The target was the autoproteolytic subunit of DNA polymerase V, an error-prone enzyme that copies past damage in DNA. The site lay on its strands and neighbouring loops, where valines and phenylalanines were accompanied by charged and polar residues.

Target sequence: MALTVIGRPLRPGLRLPLFLSRVAAGFPSPAEDHIEASLSLDELCVVHPAATFFLRVVGDSMTGLGIFDGDILVVDRSITPRAGMVVVAVVNGEFTCKQLAYEHGAPVLRAANKAYPDIRLRDGEDLEVFGVVTRCIHKLPGI

The binder was a nanobody of 113 residues, with this starting sequence: DVQLVESGGGLVQPGGSLRLSCAASESLFRIPLMAWYRQGPGEQRELVAVIVGNTYLEYADSVKGRFTISRDNAKNMVYLLMSNLRPEDTAVYYCNRDETTPWGQGTQVTVSS

Computed backbone of the complex, before any changes:
Amino acid sequence: MALTVIGRPLRPGLRLPLFLSRVAAGFPSPAEDHIEASLSLDELCVVHPAATFFLRVVGDSMTGLGIFDGDILVVDRSITPRAGMVVVAVVNGEFTCKQLAYEHGAPVLRAANKAYPDIRLRDGEDLEVFGVVTRCIHKLPGI
Amino acid sequence: DVQLVESGGGLVQPGGSLRLSCAASESLFRIPLMAWYRQGPGEQRELVAVIVGNTYLEYADSVKGRFTISRDNAKNMVYLLMSNLRPEDTAVYYCNRDETTPWGQGTQVTVSS
């Protein structure tokens, strides 16, 4: 499968400082004082905890939008899907991750990789969306 | 044409077991998410168990180890097997996919001590 549910949010995590740092040309600017806040990863990534699921990505059909094999998607079921959003849909009984679009008023599920076809719904078929992808958590190389 | 029908409730002694059933229309069942909720007297409705597909199961802490959620795709049915029932499990039980789907009538479970 391209996507596997691996969990849901359980409780708020630790609050850690957020530093806004200007990558500067070598000198400070008083007008751009950095804003510091205290945040948890839950606050950054989880807006509606009761409606949120974590899914593991398998495959590379969405690499053009920065979603790679092994990534964890934060999927929110409370968000109404709209054009341009990345969604997890149910197609032939399986989860798939695509970008939602419309052609002539009909929904189209688009891959973000030219090697993969778009999925077009026939007239009279309903779009079956599990939820909207709001964040992607990607482990960077060398960590 | 979206319908959820709960059944299988009843009166049971503490320590007893019941199996609740949720019949859903085929269109509702195509998304492989279903959940059981319960509402005790004077209380807010609370989530009890969640099933997604065949591989993800989640339970409220208060029912872990005693309740089992399962699904039968051929019959468009979701079940809640309740074991070792306690008086605090007394509630009307509902199935639902999300809170925007119309609620069914529910099924009453009463555990008398």
């Amino acid at each position: 499968m391209a996507l596997t549910v691996i969990g849901r949010p359980l409780r708020p995590g630790l609050r850690l400082p957020l530093f806004l740092s200007r990558v500067a040309a070598g000198f400070p600017s008083p007008a751009e004082d950095h804003i510091e806040a205290s945040l948890s990863l839950d606050e950054l990534c989880v807006v509606h905890p009761a409606a949120t699921f974590f899914l593991r990505v398998v495959g590379d059909s969405m690499t053009g939008l920065g979603i790679f094999d092994g990534d964890i998607l934060v999927v929110d079921r409370s968000i109404t899907p709209r054009a341009g959003m990345v969604v997890v849909a149910v197609v032939n009984g399986e989860f798939t991750c695509k970008q939602l679009a419309y052609e002539h008023g009909a929904p189209v599920l688009r891959a973000a990789n030219k090697a993969y076809p778009d999925i077009r719904l026939r007239d009279g078929e309903d779009l079956e969306v599990f939820g909207v992808v709001t964040r992607c958590i990607h482990k960077l190389p060398g960590i | 044409d979206v319908q959820l029908v709960e059944s299988g409730g009843g009166l049971v002694q503490p320590g007893g077991s019941l199996r609740l059933s949720c019949a859903a229309s085929e269109s509702l069942f195509r998304i492989p998410l279903m959940a059981w909720y319960r509402q005790g007297p004077g209380e807010q409705r609370e989530l009890v168990a969640v099933i997604v597909g065949n591989t993800y199961l989640e339970y409220a802490d208060s029912v872990k180890g005693r309740f089992t959620i399962s699904r039968d795709n051929a019959k468009n049915m979701v079940y809640l097997l309740m074991s070792n029932l306690r008086p605090e499990d007394t509630a009307v039980y509902y199935c639902n996919r999300d809170e925007t789907t119309p609620w069914g009538q529910g099924t009453q479970v009463t555990v008398s001590s």

All structures and binding effects described here were inferred by computation rather than observed. Residues are numbered sequentially along each chain, without an antibody numbering scheme. Each variant was built on the best design so far, called the template, and compared with it.

The first variant had glycine in place of both Glu99 and Thr100 in the binder's third binding loop, CDR3. Neither residue had steadily touched the target. With these mutations, the predicted hold of the binder loosened, and the starting design remained the template. No reliable bound pose emerged. Lost contacts could not explain the result, although paired glycines may have made the loop too flexible.

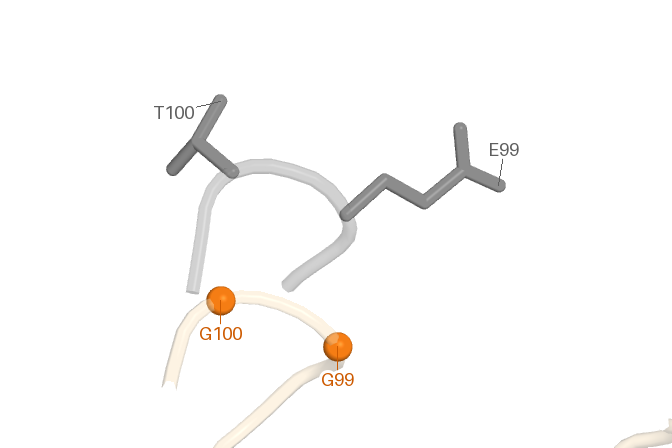
Glycine in place of Glu99 and Thr100, with old side chains gray and new ones orange; target residues, blue in close-ups, were too distant to draw. Here and below, any dashes link polar atoms that lie close in one sampled model; the text goes by what most predictions agree on, which may be fewer bonds.

The second variant carried asparagine in place of Arg30 in CDR1 and leucine in place of Gly53 in CDR2. The arginine had lain against target Glu128 in a salt bridge, while the glycine had no steady partner. According to the prediction, this variant bound better, and it became the template. Asn30 rested on target Val90 and hydrogen-bonded to the backbone of Gly93, and Leu53 met target Phe95. Nearby, binder Phe29 reached target Asn92 and Gly93, binder Pro32 reached target Phe130, and binder Arg97 no longer sat near the like charge of target Arg77. Added nonpolar contact and less repulsion probably helped, but neither mutation could be credited alone.

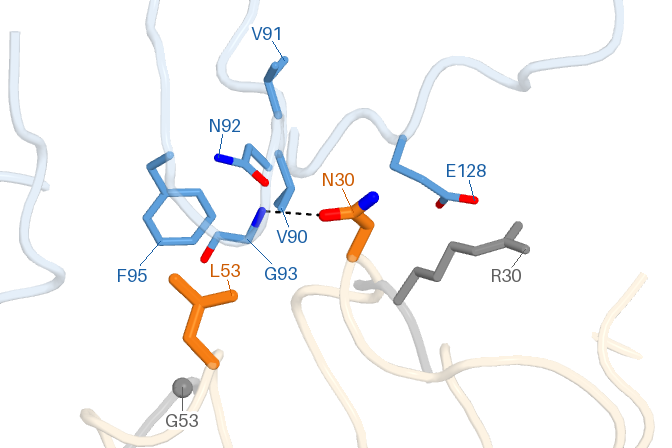
Asparagine in place of Arg30 and leucine in place of Gly53, with target Val90, Gly93, Phe95 and Glu128.

Next came asparagine in place of Ile31, which had leaned on target Glu128, and glutamine in place of Glu58, which had formed a salt bridge with target Arg8. In predicted binding, the pair made the binder far inferior to the template, and it could not be placed with confidence. Losing a nonpolar side chain, a complementary charge or both may have been responsible.

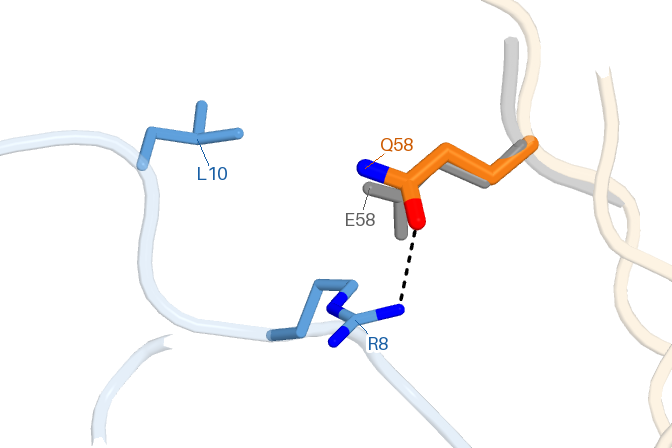
Glutamine in place of Glu58, with target Arg8 and Leu10.

The fourth variant put serine in place of Phe29 and arginine back in place of Asn30. The outgoing residues had together covered target Val90, Asn92 and Gly93. The modelled hold loosened. Ser29 only grazed target Val90, Arg30 formed salt bridges with target Asp126 and Glu128, and binder Ile31 lost its contact with Glu128. The charge pairs apparently did not make up for the lost fit against the target's loop.

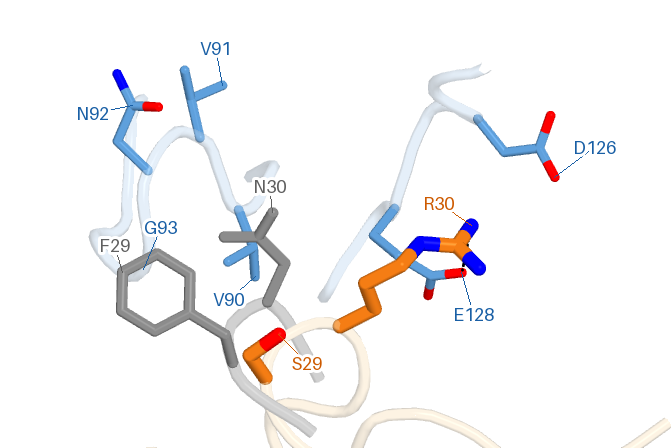
Serine in place of Phe29 and arginine in place of Asn30, with target Val90, Gly93, Asp126 and Glu128.

Isoleucine in place of Pro32 was then paired with methionine in place of Tyr56. The proline had touched target Val90, Phe95 and Phe130, and the tyrosine target Val5, Gly7 and Phe53. This variant was predicted to bind far worse than the template and had no dependable pose. A branched residue may have crowded position 32, and flexible methionine may have been a poor substitute for a flat ring.

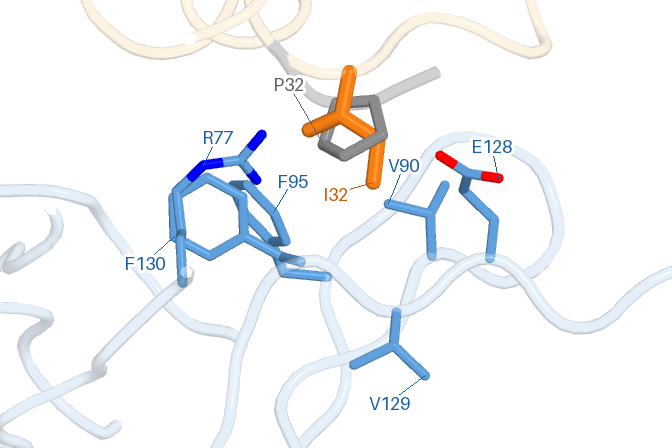
Isoleucine in place of Pro32, with target Val90, Phe95 and Phe130.

The sixth variant had glycine in place of that same Pro32 and lysine in place of Arg97, which by then formed a salt bridge with target Glu128. In computed binding it was superior, and it became the template. Gly32 merely brushed target Val90 and Phe130, Lys97 made a backbone hydrogen bond to target Arg77, and binder Asp98 lost its salt bridge to that arginine. These contacts did not readily explain the gain; perhaps glycine let CDR1 settle with less strain.

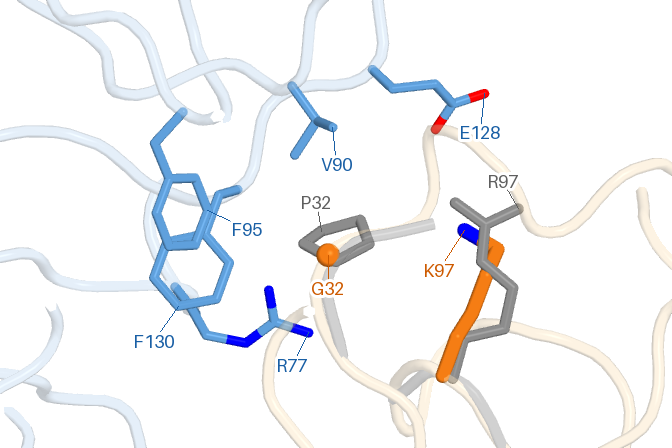
Glycine in place of Pro32 and lysine in place of Arg97, with target Arg77, Val90, Glu128 and Phe130.

In CDR2, tyrosine in place of Leu53 came with proline in place of Tyr56. The leucine had rested on target Val90 and Phe95, and Tyr56 on target Val5, Gly7 and Phe53. With these mutations, the predicted hold loosened greatly, leaving no credible pose. Proline removed a ring and constrained the backbone, while the new tyrosine may have been too bulky.

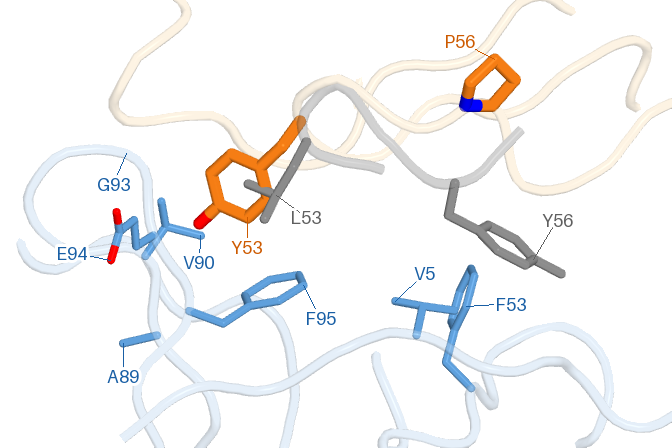
Tyrosine in place of Leu53 and proline in place of Tyr56, overlaid on the template's pose, with target Val5, Phe53, Val90 and Phe95.

The eighth variant carried tyrosine in place of Leu33, which had contacted target Phe53, Arg77 and Phe130, and methionine in place of Leu53, the neighbour of target Val90 and Phe95. According to the prediction it bound better, and both mutations entered the template. Each new residue kept the old partners, and Met53 also reached target Glu94. A ring plausibly suited two phenylalanines and an arginine, while unbranched methionine could follow the surface further. Their contributions were not separated.

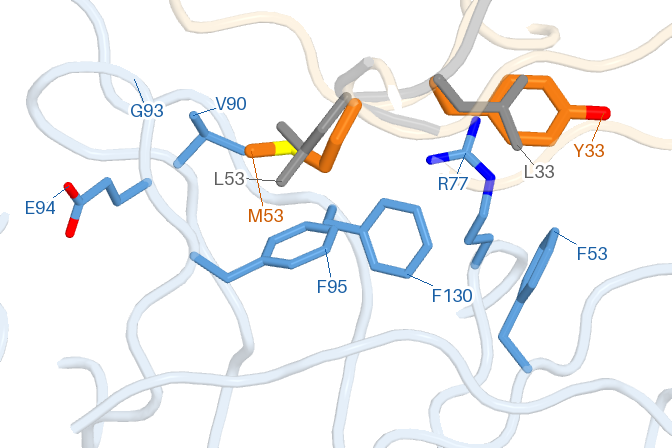
Tyrosine in place of Leu33 and methionine in place of Leu53, with target Phe53, Arg77, Glu94, Phe95 and Phe130.

Tyrosine in place of Gly32 and glutamate in place of Lys97 followed. The glycine had skimmed target Val90 and Phe130; the lysine had its backbone hydrogen bond to target Arg77 and now a salt bridge to Glu128. Expected binding was far inferior to the template's, and the pose was uncertain. The ring probably lacked room, and the reversed charge could have repelled target Glu128.

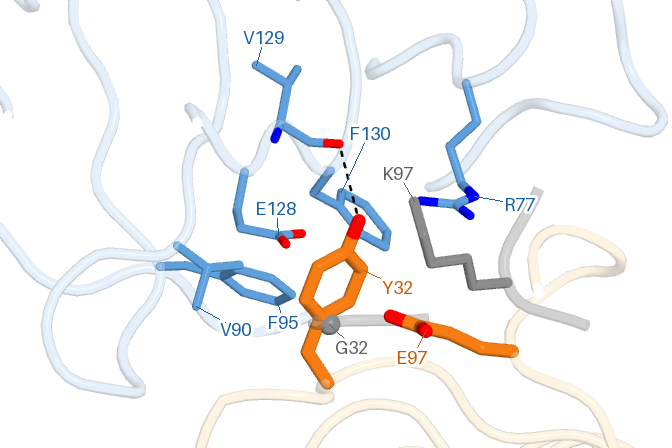
Tyrosine in place of Gly32 and glutamate in place of Lys97, with target Arg77, Val90, Glu128 and Phe130.

The tenth variant had tyrosine in place of Val52 and isoleucine in place of Tyr56. The valine had nestled among target Val5, Phe53, Phe95 and Phe130, sharing the first two with Tyr56. The computed hold loosened sharply, and no convincing pose was found. The result suggested too much bulk in an enclosed position, too little flat surface beside it, or both.

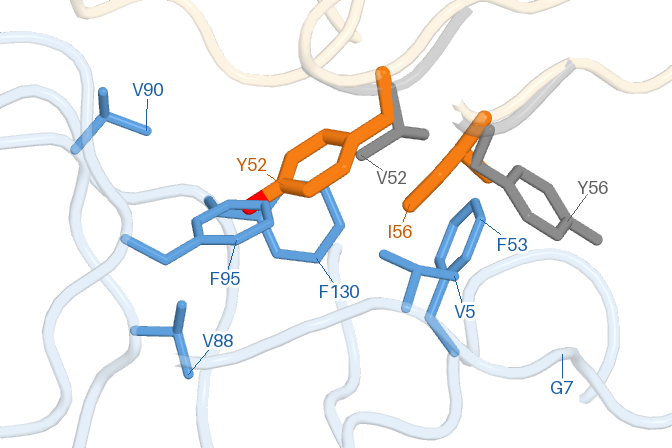
Tyrosine in place of Val52 and isoleucine in place of Tyr56, overlaid on the template's pose, with target Val5, Phe53, Phe95 and Phe130.

Valine in place of Tyr33 was combined with glutamine in place of Asp98. The tyrosine had lain against target Phe53, Arg77 and Phe130, whereas the aspartate scarcely reached Arg77. The variant was predicted to bind far worse than the template. Val33 kept target Arg77 and Phe130 but lost Phe53, while Gln98 pressed against Arg77 and hydrogen-bonded to it. The new bond seemingly could not offset the shorter reach at position 33.

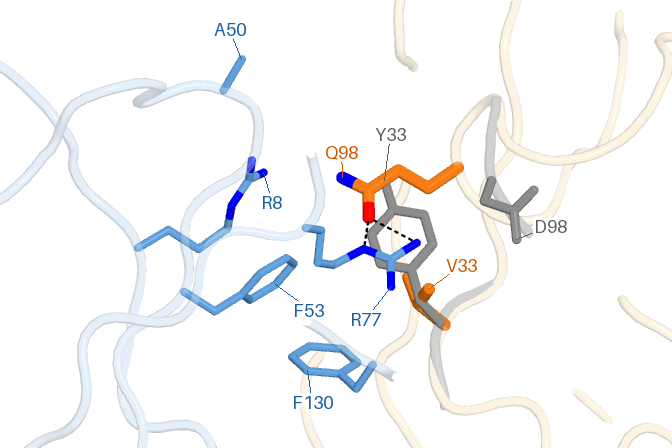
Valine in place of Tyr33 and glutamine in place of Asp98, with target Phe53, Arg77 and Phe130.

The twelfth variant put phenylalanine in place of Asn30 and aspartate in place of Tyr33. The asparagine had touched target Val90 and Glu128 and hydrogen-bonded to the backbone of Asn92 and Gly93; the tyrosine had the partners just described. In modelled binding the variant was far inferior, with no trustworthy pose. Phenylalanine could not supply those side-chain hydrogen bonds, and burying aspartate against aromatic rings was probably costly.

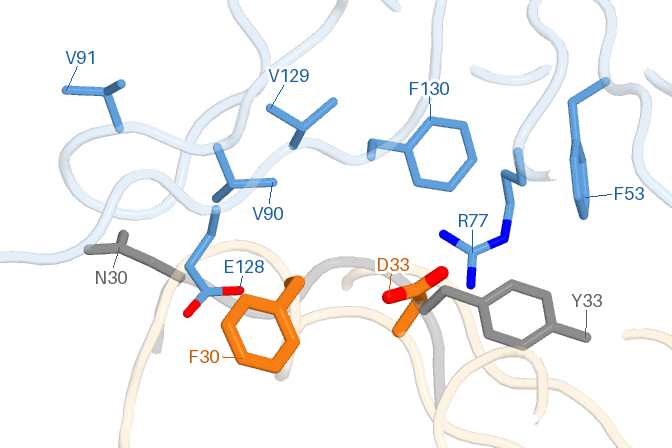
Phenylalanine in place of Asn30 and aspartate in place of Tyr33, overlaid on the template's pose, with target Phe53, Arg77, Val90 and Phe130.

Histidine was then tried in place of both Asn30, which had bonded to the target's loop backbone, and Ile31, which had leaned on target Glu128. The predicted hold loosened greatly. His31 still met target Glu128, but His30 only grazed target Val90 and made no hydrogen bonds. Polarity alone seemed insufficient at position 30, although His31 may also have contributed.

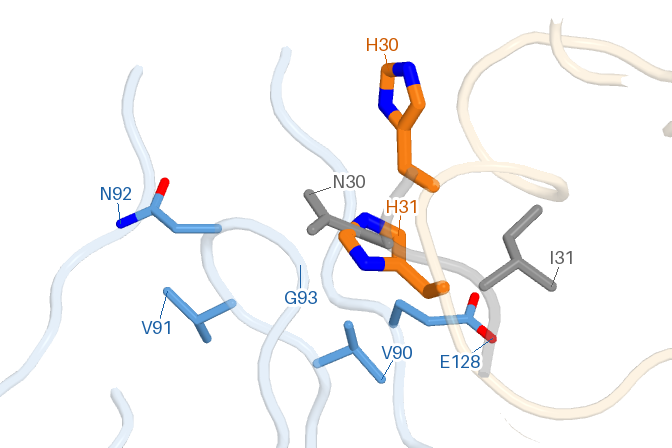
Histidine in place of Asn30 and Ile31, with target Val90, Asn92, Gly93 and Glu128.

The fourteenth variant had isoleucine in place of the hydrogen-bonding Asn30 and phenylalanine in place of Tyr56, which had covered target Val5, Gly7 and Phe53. According to the prediction, it bound worse than the template. Phe56 kept target Val5 and Phe53 and exchanged Gly7 for Arg8. Ile30 touched only target Glu128, and binder Phe29 and Ile31 lost their contacts, suggesting that asparagine had helped to position its neighbours.

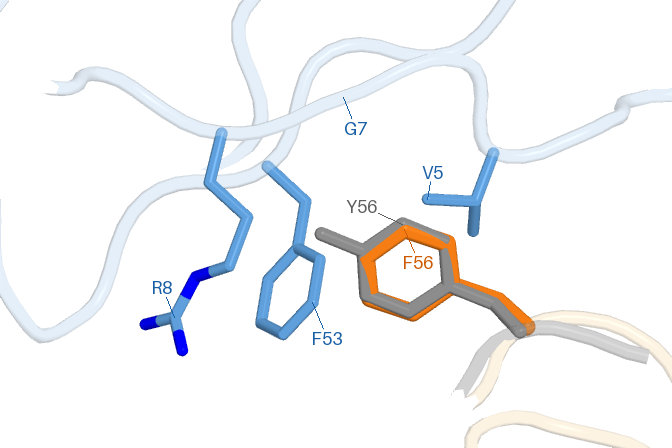
Phenylalanine in place of Tyr56, with target Val5, Gly7, Arg8 and Phe53.

Methionine in place of Phe29 was paired with aspartate in place of Asn30. Both outgoing residues had engaged target Asn92 and Gly93. Predicted binding was far inferior to the template's, and no pose could be assigned reliably. Aspartate resembles asparagine in shape, but it lacks the amide donor and may have brought a negative charge close to target Glu128. Loss of the phenylalanine ring could have added to the cost.

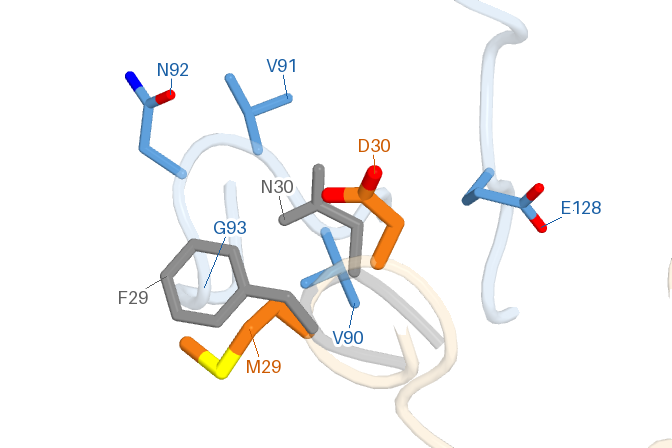
Methionine in place of Phe29 and aspartate in place of Asn30, overlaid on the template's pose, with target Asn92, Gly93 and Glu128.

The best design overall was therefore the eighth variant, which differed from the start by carrying Asn30, Gly32, Tyr33, Met53 and Lys97. It was predicted to bind far better than the starting nanobody, and its interface was modelled with moderate confidence.

Final sequence: DVQLVESGGGLVQPGGSLRLSCAASESLFNIGYMAWYRQGPGEQRELVAVIVMNTYLEYADSVKGRFTISRDNAKNMVYLLMSNLRPEDTAVYYCNKDETTPWGQGTQVTVSS

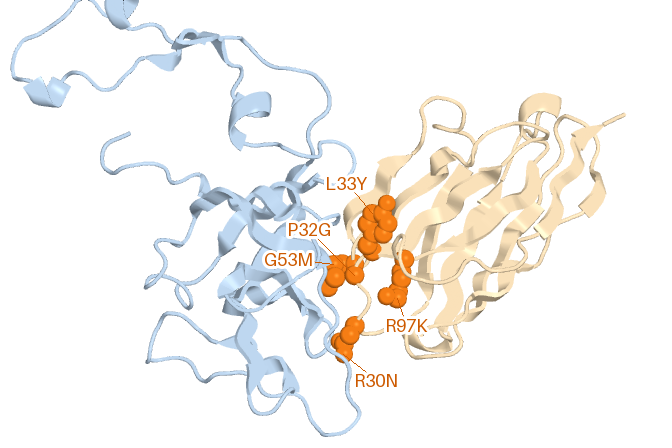
The final complex, with the target pale blue, the binder pale orange and side chains that differ from the start as orange spheres.

The predictions favored a binder that covered the target's nonpolar patch around Phe53, Val90, Phe95 and Phe130 with side chains of matching size: a ring at binder position 33, compact valine at 52, a flexible nonpolar chain at 53 and a ring at 56. Around the patch, they favored binder Phe29 and Asn30 against the target's Asn92 and Gly93, with the amide bonding to backbone, followed by nonpolar Ile31 and a very small residue at 32. The favored charges were complementary, with binder Glu58 facing target Arg8 and binder Lys97 facing target Glu128. Because mutations came in pairs, each preference remained an inference. The features to avoid, by the same predictions, were bulk at binder positions 32 and 52, a short or acidic residue at 33, a negative charge at 97, and loss of the amide at 30 or the ring at 56.